# A helical minibinder on a strand of flavin reductase

The surface covered by this binder lay mainly along a β-strand of flavin reductase (NADPH) from Actinomycetes, with parts of a second strand, a helix and nearby loops completing the site. It offered backbone groups for hydrogen bonding, a patch of hydrophobic side chains and a positively charged arginine.

Target sequence: MTEHTVHVEAVADRTTPDRFRAMMSGFPTGVGVVTTTGHDGAPRGMTCSSVCSVTLKPPTLLVCLRHGSPTLEAILERGTFAVNLLHEGAQGTAELFASGNPERFHLVPWEQGADSGGPHLVQDAHTVADCDVSALHRTGDHVTVFGEARLITQRHALPPLLYGLRQFRTWSRL

Starting minibinder, 74 residues: MSVTVEDLRRAVRELRRNPPPDPERNEEFVETIYLNVQIYARIGKIRPDERDEVIRRLMAENERLLRRYAREAR

Predicted starting complex, target first:
């Protein structure tokens, strides 16, 4: 009887915030730090795992940033940003930029050239995309920022830092 | 593909045609249009007078919708 029974039927249930977080935790991502410069010339940045490739022509990505964050405010004023894709050794930097620590740009090496969309985390990023804002969309407490990736800089030939199941993992230990 | 000022004008007209169901959704749509108008003016895709026109119409429509929600909440 049971050996030929098709599987126990899955039961749909209403979405809750906890069920949604649990589902999304099972979708591993890389880890990025989105950076830009405020009008005062001061660097801004925050950790972001909500990075998505949108289209190739023109090369477009998106990032989702919390409404009201200082980094988002600076992006809106400047019109540009950089996406720093972190390598597997950069978990500490990912945690630092997630914390909002006001000393974060004094604790990690960074540079910004005349053509950069924002600071490059020169030690921690394997690749950086310099982006021009192309569109925006507010949903709830976040803003989706679409950016055309104007320049791509490979900083290190290192494997990516990963995030999934609410934990950081290194690509090399998979 | 370029965004035009007419695309932004259409987005504002859509608030009237298909009103958001509540003030929270209305705030999301209004801010989305506002943010795009400001960025497009900053990067030169629309002129400052066009930006000001669209913002004026957006704020007028927002005021109308807020009064509607207030009446419906009574």
């Amino acid at each position: 009887m049971t050996e030929h029974t098709v599987h126990v039927e899955a039961v749909a249930d209403r979405t809750t915030p906890d069920r949604f977080r649990a589902m999304m935790s099972g979708f591993p991502t890389g880890v990025g730090v989105v950076t830009t410069t405020g009008h005062d010339g001061a660097p801004r940045g925050m950790t972001c795992s909500s990075v998505c490739s949108v289209t190739l022509k023109p090369p477009t990505l998106l990032v989702c940033l919390r409404h009201g964050s200082p980094t988002l405010e600076a992006i809106l004023e400047r019109g540009t940003f950089a996406v720093n894709l972190l390598h597997e050794g950069a978990q500490g930097t990912a945690e630092l930029f997630a914390s909002g620590n006001p000393e974060r740009f004094h604790l990690v090496p960074w540079e910004q050239g005349a053509d950069s969309g924002g600071p490059h985390l020169v030690q921690d990023a394997h690749t950086v995309a310099d982006c021009d804002v192309s569109a925006l969309h507010r949903t709830g407490d976040h803003v989706t920022v679409f950016g055309e990736a104007r320049l791509i800089t490979q900083r290190h030939a290192l494997p990516p830092l990963l995030y999934g199941l609410r934990q950081f993992r290194t690509w090399s230990r998979l | 593909m370029s965004v035009t000022v007419e695309d932004l004008r259409r987005a504002v007209r859509e608030l009237r045609r298909n009103p958001p169901p509540d003030p929270e959704r209305n705030e999301e749509f209004v801010e989305t249009i506002y943010l795009n108008v400001q960025i497009y003016a900053r990067i030169g895709k629309i002129r400052p007078d066009e930006r000001d026109e669209v913002i004026r119409r957006l704020m007028a429509e927002n005021e109308r919708l807020l009064r509607r929600y207030a009446r419906e909440a009574r």

All complexes were predicted, and effects on binding were inferred from how their interfaces scored, without any measurement.

The starting binder met the target through its second helix. At one end, binder E27 and E31 formed salt bridges with target R138, while binder E28 lay against target T139 and G140. Binder T32, N36 and Y40 hydrogen-bonded to the strand backbone at target R138, L136 and S134, respectively. Binder L35 and I39 covered the patch formed by target L76, V133, L136 and V143, and binder R42 reached target E77.

Each step changed the binder and was compared with the reference, meaning the best design so far.

## 1. E28T and I39V

E28T with I39V scored below the reference and was set aside. Binder E28 had rested on target T139 and hydrogen-bonded to the G140 backbone, while binder I39 had covered target V133 and L136. The variant could not be placed reliably. Both replacements were shorter and may have fallen short of these partners, but their effects could not be separated.

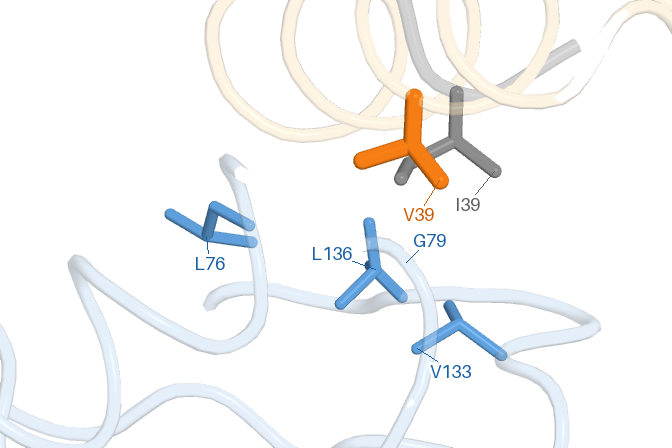
I39V is shown near target L76, V133 and L136, with the old side chain gray, the new one orange and target residues blue. Here and below, any dashes link polar atoms that lie close in one sampled model; the text counts only contacts that most of the models share.

## 2. I39E and R42K

The pair I39E and R42K scored far below the reference. Binder I39 had sat on hydrophobic target V133 and L136, and binder R42 had leaned on target E77 and bonded to its backbone. No dependable pose emerged. Lysine preserved the positive charge, whereas glutamate brought a charge to a nonpolar patch, making the cost of stripping away its water a plausible problem.

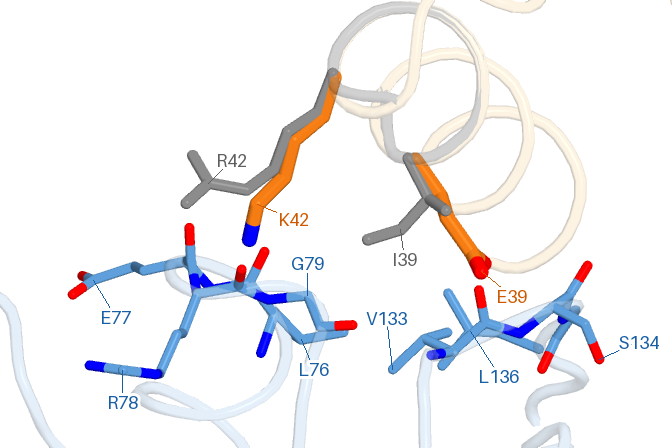
I39E and R42K are laid onto the earlier design's pose beside target E77, V133 and L136.

## 3. E28Y and E31Q

Combining E28Y with E31Q put the design far below the reference. Binder E31 had formed a salt bridge with target R138 and a hydrogen bond with H67, and binder E28 had met the target G140 backbone. The new placement was uncertain. Both changes removed negative charge near the arginine, and tyrosine added bulk, either of which could have mattered.

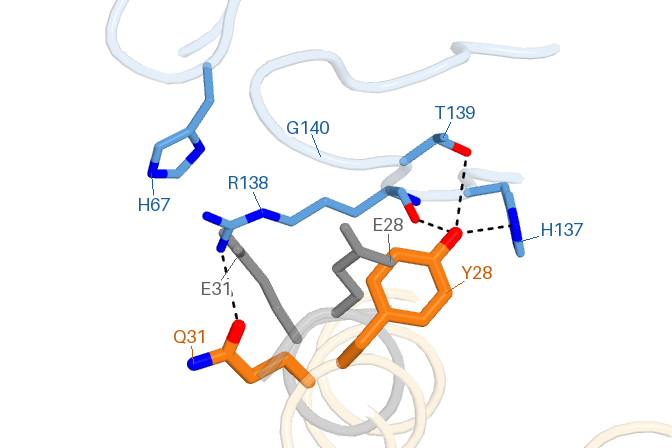
E28Y and E31Q appear with target H67, R138, T139 and G140.

## 4. Y40S

On its own, Y40S scored far below the reference. The tyrosine had lain against target S134 and hydrogen-bonded to its backbone, and with serine the prediction settled on no convincing complex. Serine also carries a hydroxyl, but holds it close to the helix, so the reach and packing surface of the ring were probably what went missing.

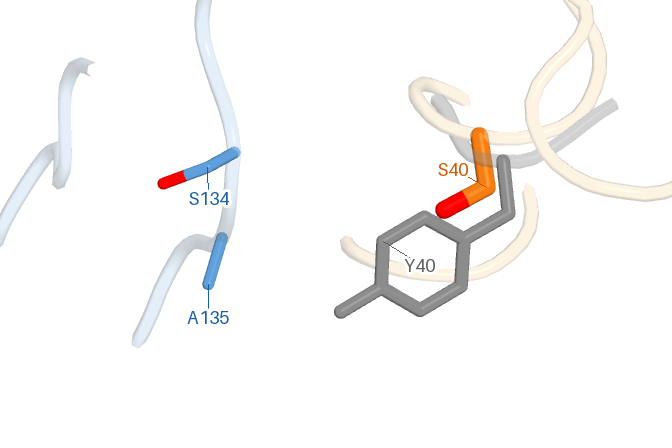
Y40S is shown beside target S134 and A135.

## 5. T32S and N36D

T32S and N36D together landed far below the reference, which remained the starting design. Binder T32 had touched target H137 and bonded to the R138 backbone, while binder N36 had bonded to the backbone of target L136. The variant had no trustworthy pose. Although both changes looked conservative, serine lacked a methyl group for packing, and aspartate lacked the amide that lets asparagine donate a hydrogen bond.

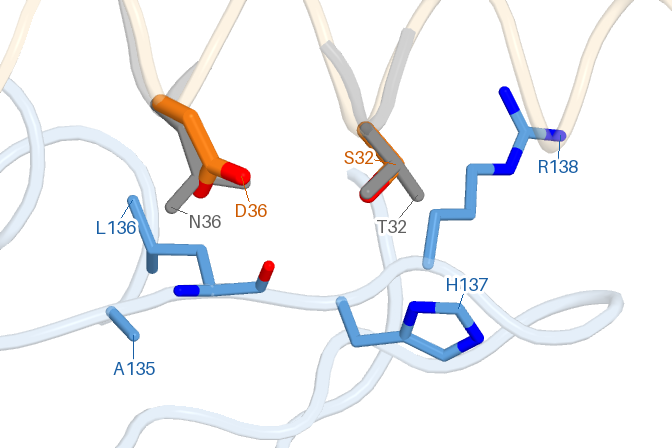
T32S and N36D are overlaid on the earlier design's pose near target L136, H137 and R138.

## 6. I39L

I39L scored above the reference and was carried forward. Leucine covered target V133 and L136, just as isoleucine had. Elsewhere, binder E27 lost its salt bridge with target R138, and binder L35 lost contact with target L76. The contacts therefore did not explain the gain, although leucine, branching farther from the backbone, may have fitted the patch more comfortably.

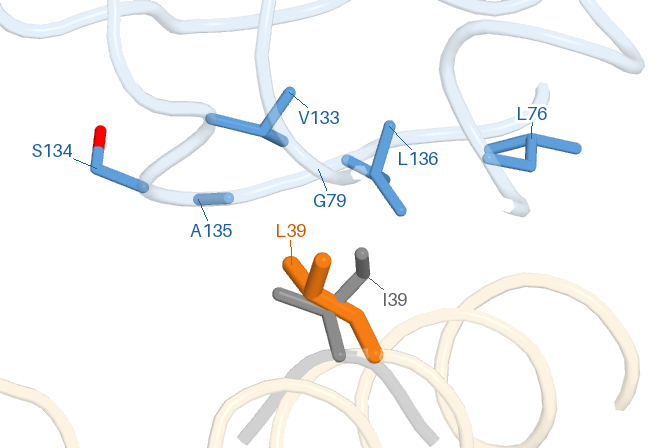
I39L is drawn with target L76, V133 and L136.

## 7. E28D and F29A

With E28D and F29A, the design rose above the reference, and both changes were kept. In the reference, binder E28 had only bonded to the target G140 backbone. Aspartate retained that bond and also nestled against target R138 and T139, suggesting that a shorter acid suited the space. Binder L35 picked up contact with target V143, while binder E31 lost its bond to target H67. Neither F29 nor A29 of the binder steadily touched the target, but an indirect contribution could not be excluded.

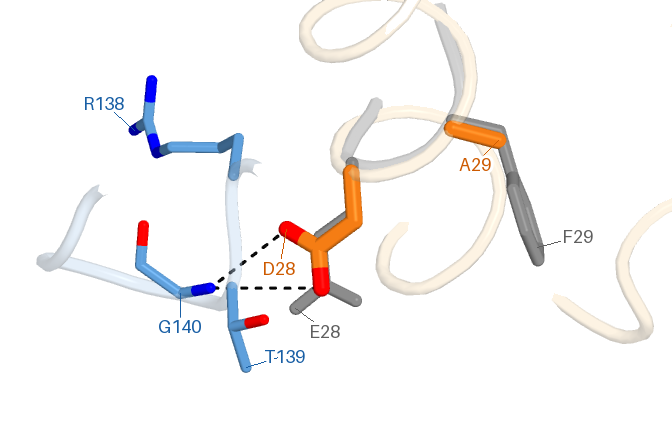
E28D and F29A are shown with target R138, T139 and G140.

## 8. L35V and Y40L

L35V paired with Y40L fell far below the reference. Binder L35 had packed against target L136 and V143, and binder Y40 had bonded to the target S134 backbone. New contacts could not be assigned with confidence. Valine may have been too short for the hydrophobic patch, and leucine at position 40 offered no side-chain group for hydrogen bonding.

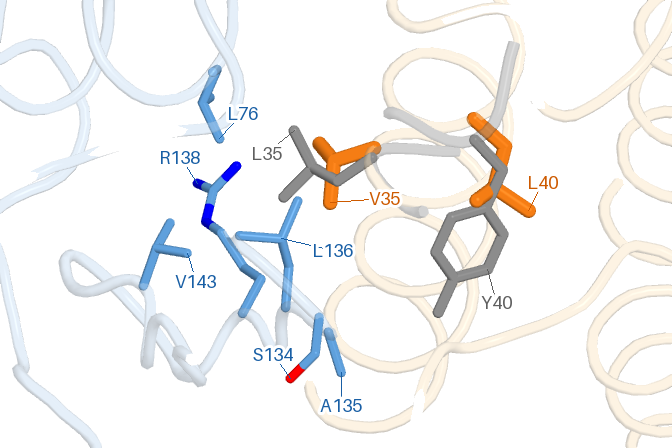
L35V and Y40L appear alongside target L76, S134, L136 and V143.

## 9. R42Q

R42Q scored about level with the reference and was not adopted. Arginine had bonded to the backbones of target L76 and E77 and rested against E77, whereas glutamine kept only the E77 backbone bond. The positive charge and extra reach thus seemed to add little to predicted binding.

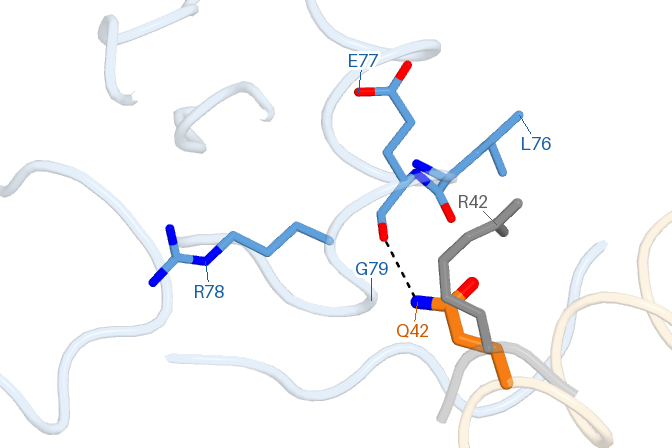
R42Q is shown near target L76, E77, R78 and G79.

## 10. D28H and L35H

Introducing D28H and L35H sent the design far below the reference. Binder D28 had fitted against target R138, T139 and G140, and binder L35 against target L136 and V143. The variant found no reliable position. Histidine's polar ring could have been a poor substitute in either place, removing an acid beside the arginine and an aliphatic group from the hydrophobic patch.

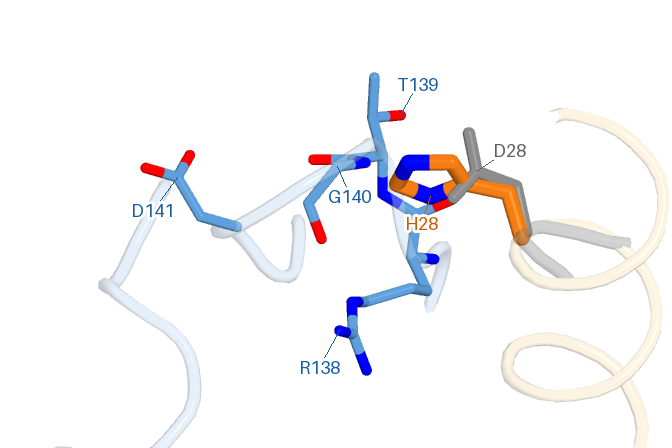
D28H is laid onto the earlier design's pose beside target R138, T139 and G140.

## 11. E31D and I43Q

The design carrying E31D and I43Q scored above the reference and replaced it. Binder E31 had by now only packed against target R138, while aspartate both packed there and formed a salt bridge. Binder I43 had merely grazed target G79, while glutamine hydrogen-bonded to the target V133 backbone, extending the polar contacts along the strand. Binder E27 also recovered its salt bridge with target R138, and binder L35 its contact with target L76. Either change, or both, could have produced the gain.

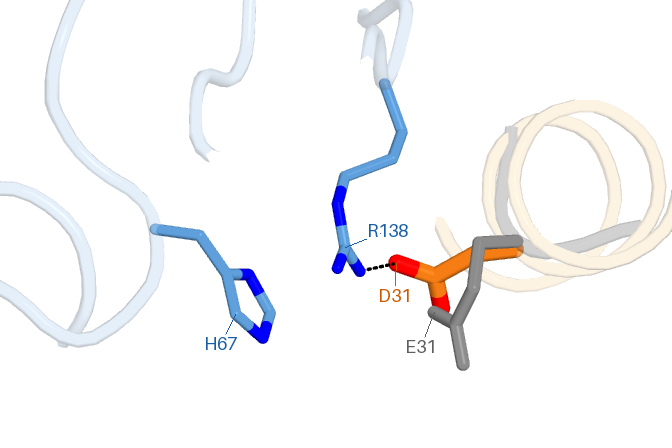
E31D is drawn with target H67 and R138.

## 12. Y40F and R42L

Y40F with R42L came in below the reference. Binder Y40 and R42 had bonded to the backbones of target S134 and L76, respectively. Phenylalanine only brushed S134, and leucine made glancing contact with the target from L76 to G79. Neither nonpolar side chain could hydrogen-bond, which plausibly accounted for the decline.

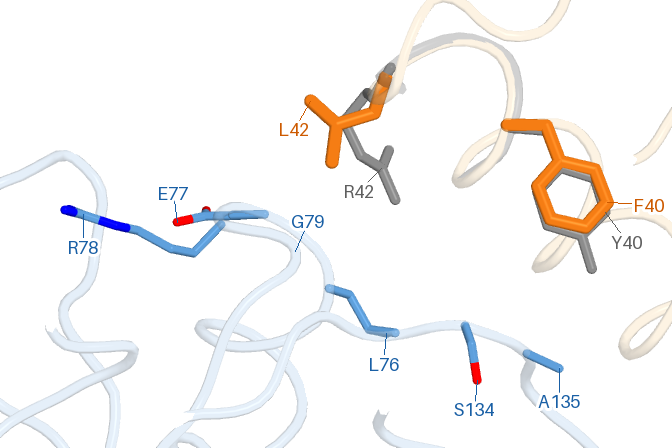
Y40F and R42L are shown with target S134, A135 and L76 through G79.

## 13. N36S and R42M

N36S and R42M gave a design that scored far below the reference. Binder N36 had both touched target L136 and bonded to its backbone, and binder R42 had bonded to the target L76 backbone. The predicted arrangement became unreliable. Serine may have been too short to reach the strand, while methionine could not replace arginine as a hydrogen-bond donor.

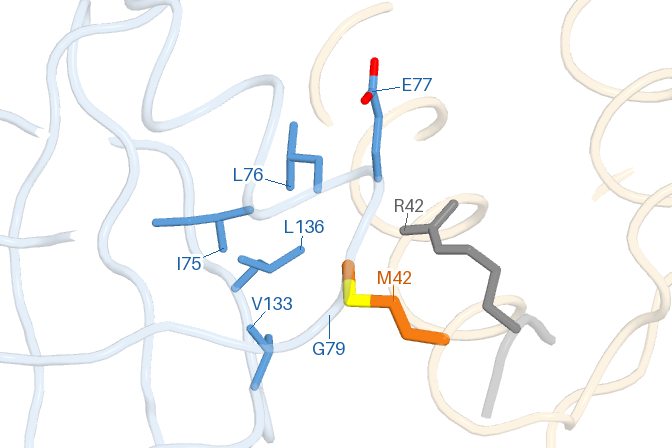
R42M appears near target L76, E77, V133 and L136.

## 14. N36D

The single change N36D left the design far below the reference. Asparagine's packing and backbone bond at target L136 gave way to a complex too uncertain to interpret. Aspartate has nearly the same shape, so chemistry was the likely cause: it probably placed a negative charge near a backbone carbonyl that needed a donor. This change may also have been enough to explain step 5.

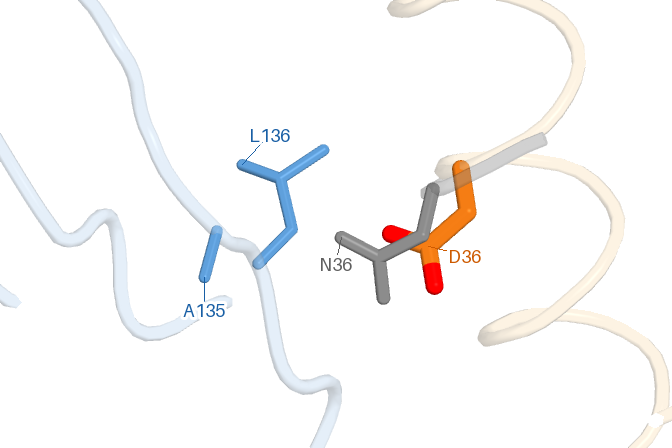
N36D is shown beside target A135 and L136.

## 15. T32N and L39K

Together, T32N and L39K scored far below the reference. Binder T32 had engaged target H137 and the R138 backbone, and binder L39 had covered target V133 and L136. No credible pose was obtained. As in step 2, a charge at position 39 may have been poorly tolerated by the hydrophobic patch, though both steps included another change.

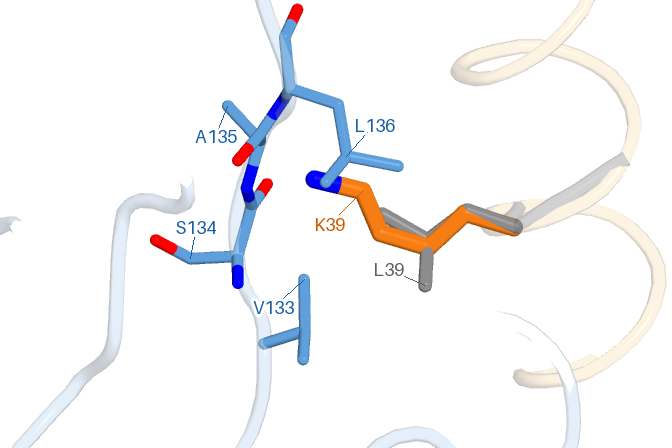
L39K is overlaid on the earlier design's pose near target V133 and L136.

## 16. D28L and Y40W

D28L combined with Y40W dropped the design far below the reference. Leucine touched target R138 and G140 but lost aspartate's G140 backbone bond and T139 contact. Tryptophan, like tyrosine, bonded to the target S134 backbone. Elsewhere, binder E27 lost its salt bridge with target R138, and binder L35 lost target L76 and V143. The missing acid or the larger ring may have shifted how the helix sat.

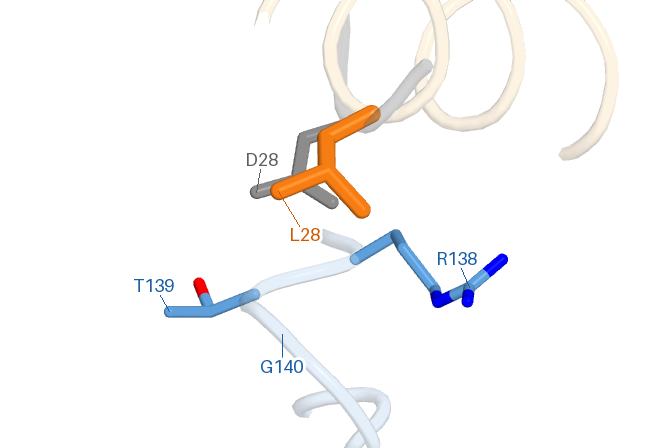
D28L is drawn with target R138, T139 and G140.

## 17. D28E and T32A

The combination of D28E and T32A scored far below the reference. Binder D28 had contacted target R138 through G140, and binder T32 had packed against target H137 and bonded to the R138 backbone. The variant's placement was unresolved. Glutamate at position 28 had supported a defined pose in earlier designs, so suspicion fell mainly on the loss of threonine's hydroxyl and methyl groups, although T32A was never tested alone.

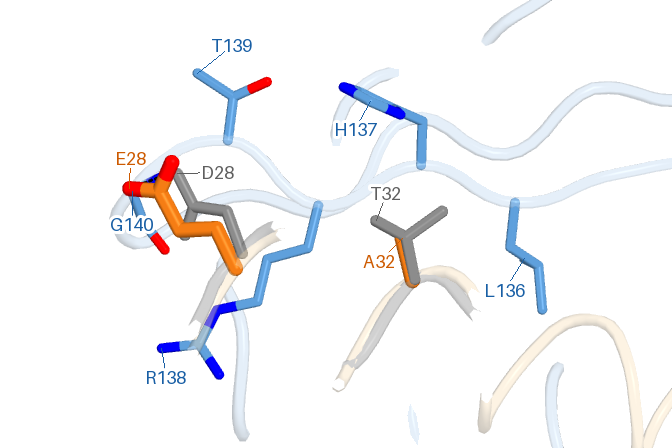
D28E and T32A are shown with target H137, R138, T139 and G140.

## The resulting design and what the target favored

The best design came from step 11 and scored far above the start, with a confidently predicted interface. It carried E28D, F29A, E31D, I39L and I43Q.

Final sequence: MSVTVEDLRRAVRELRRNPPPDPERNEDAVDTIYLNVQLYARQGKIRPDERDEVIRRLMAENERLLRRYAREAR

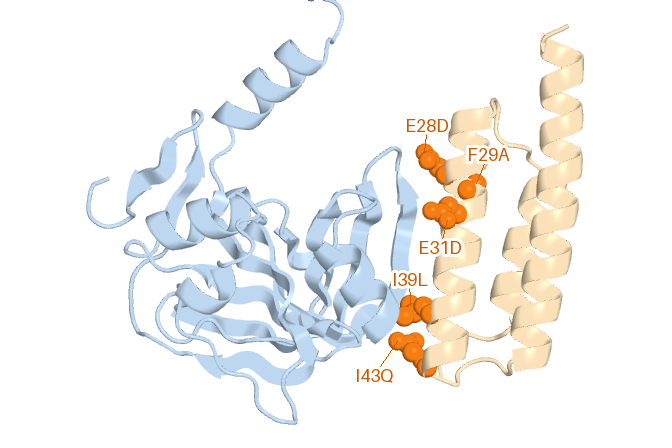
The whole final complex is shown with the target pale blue, the binder pale orange and side chains that differ from the start as orange spheres.

Around target R138, the predictions favored an acidic cluster of binder E27, D28 and D31, with D28 also bonding to the target G140 backbone. The best design had short acids at positions 28 and 31, although each arrived with another change. Over target L76, V133, L136 and V143, the predictions favored leucines at binder positions 35 and 39. Variants with smaller, polar or charged residues there all scored lower, always as part of a pair of changes.

Along the target strand, the predictions favored neutral side chains able to hydrogen-bond to the backbone: binder T32, N36, Y40 and Q43. The clearest evidence concerned the amide at position 36 and the long, hydroxyl-bearing ring at position 40, while position 42 accepted arginine or glutamine about equally. For predicted binding, the things to avoid were an acid at position 36, a short side chain at position 40 and, less certainly, replacing binder T32, putting charge on the hydrophobic patch or removing acids beside target R138.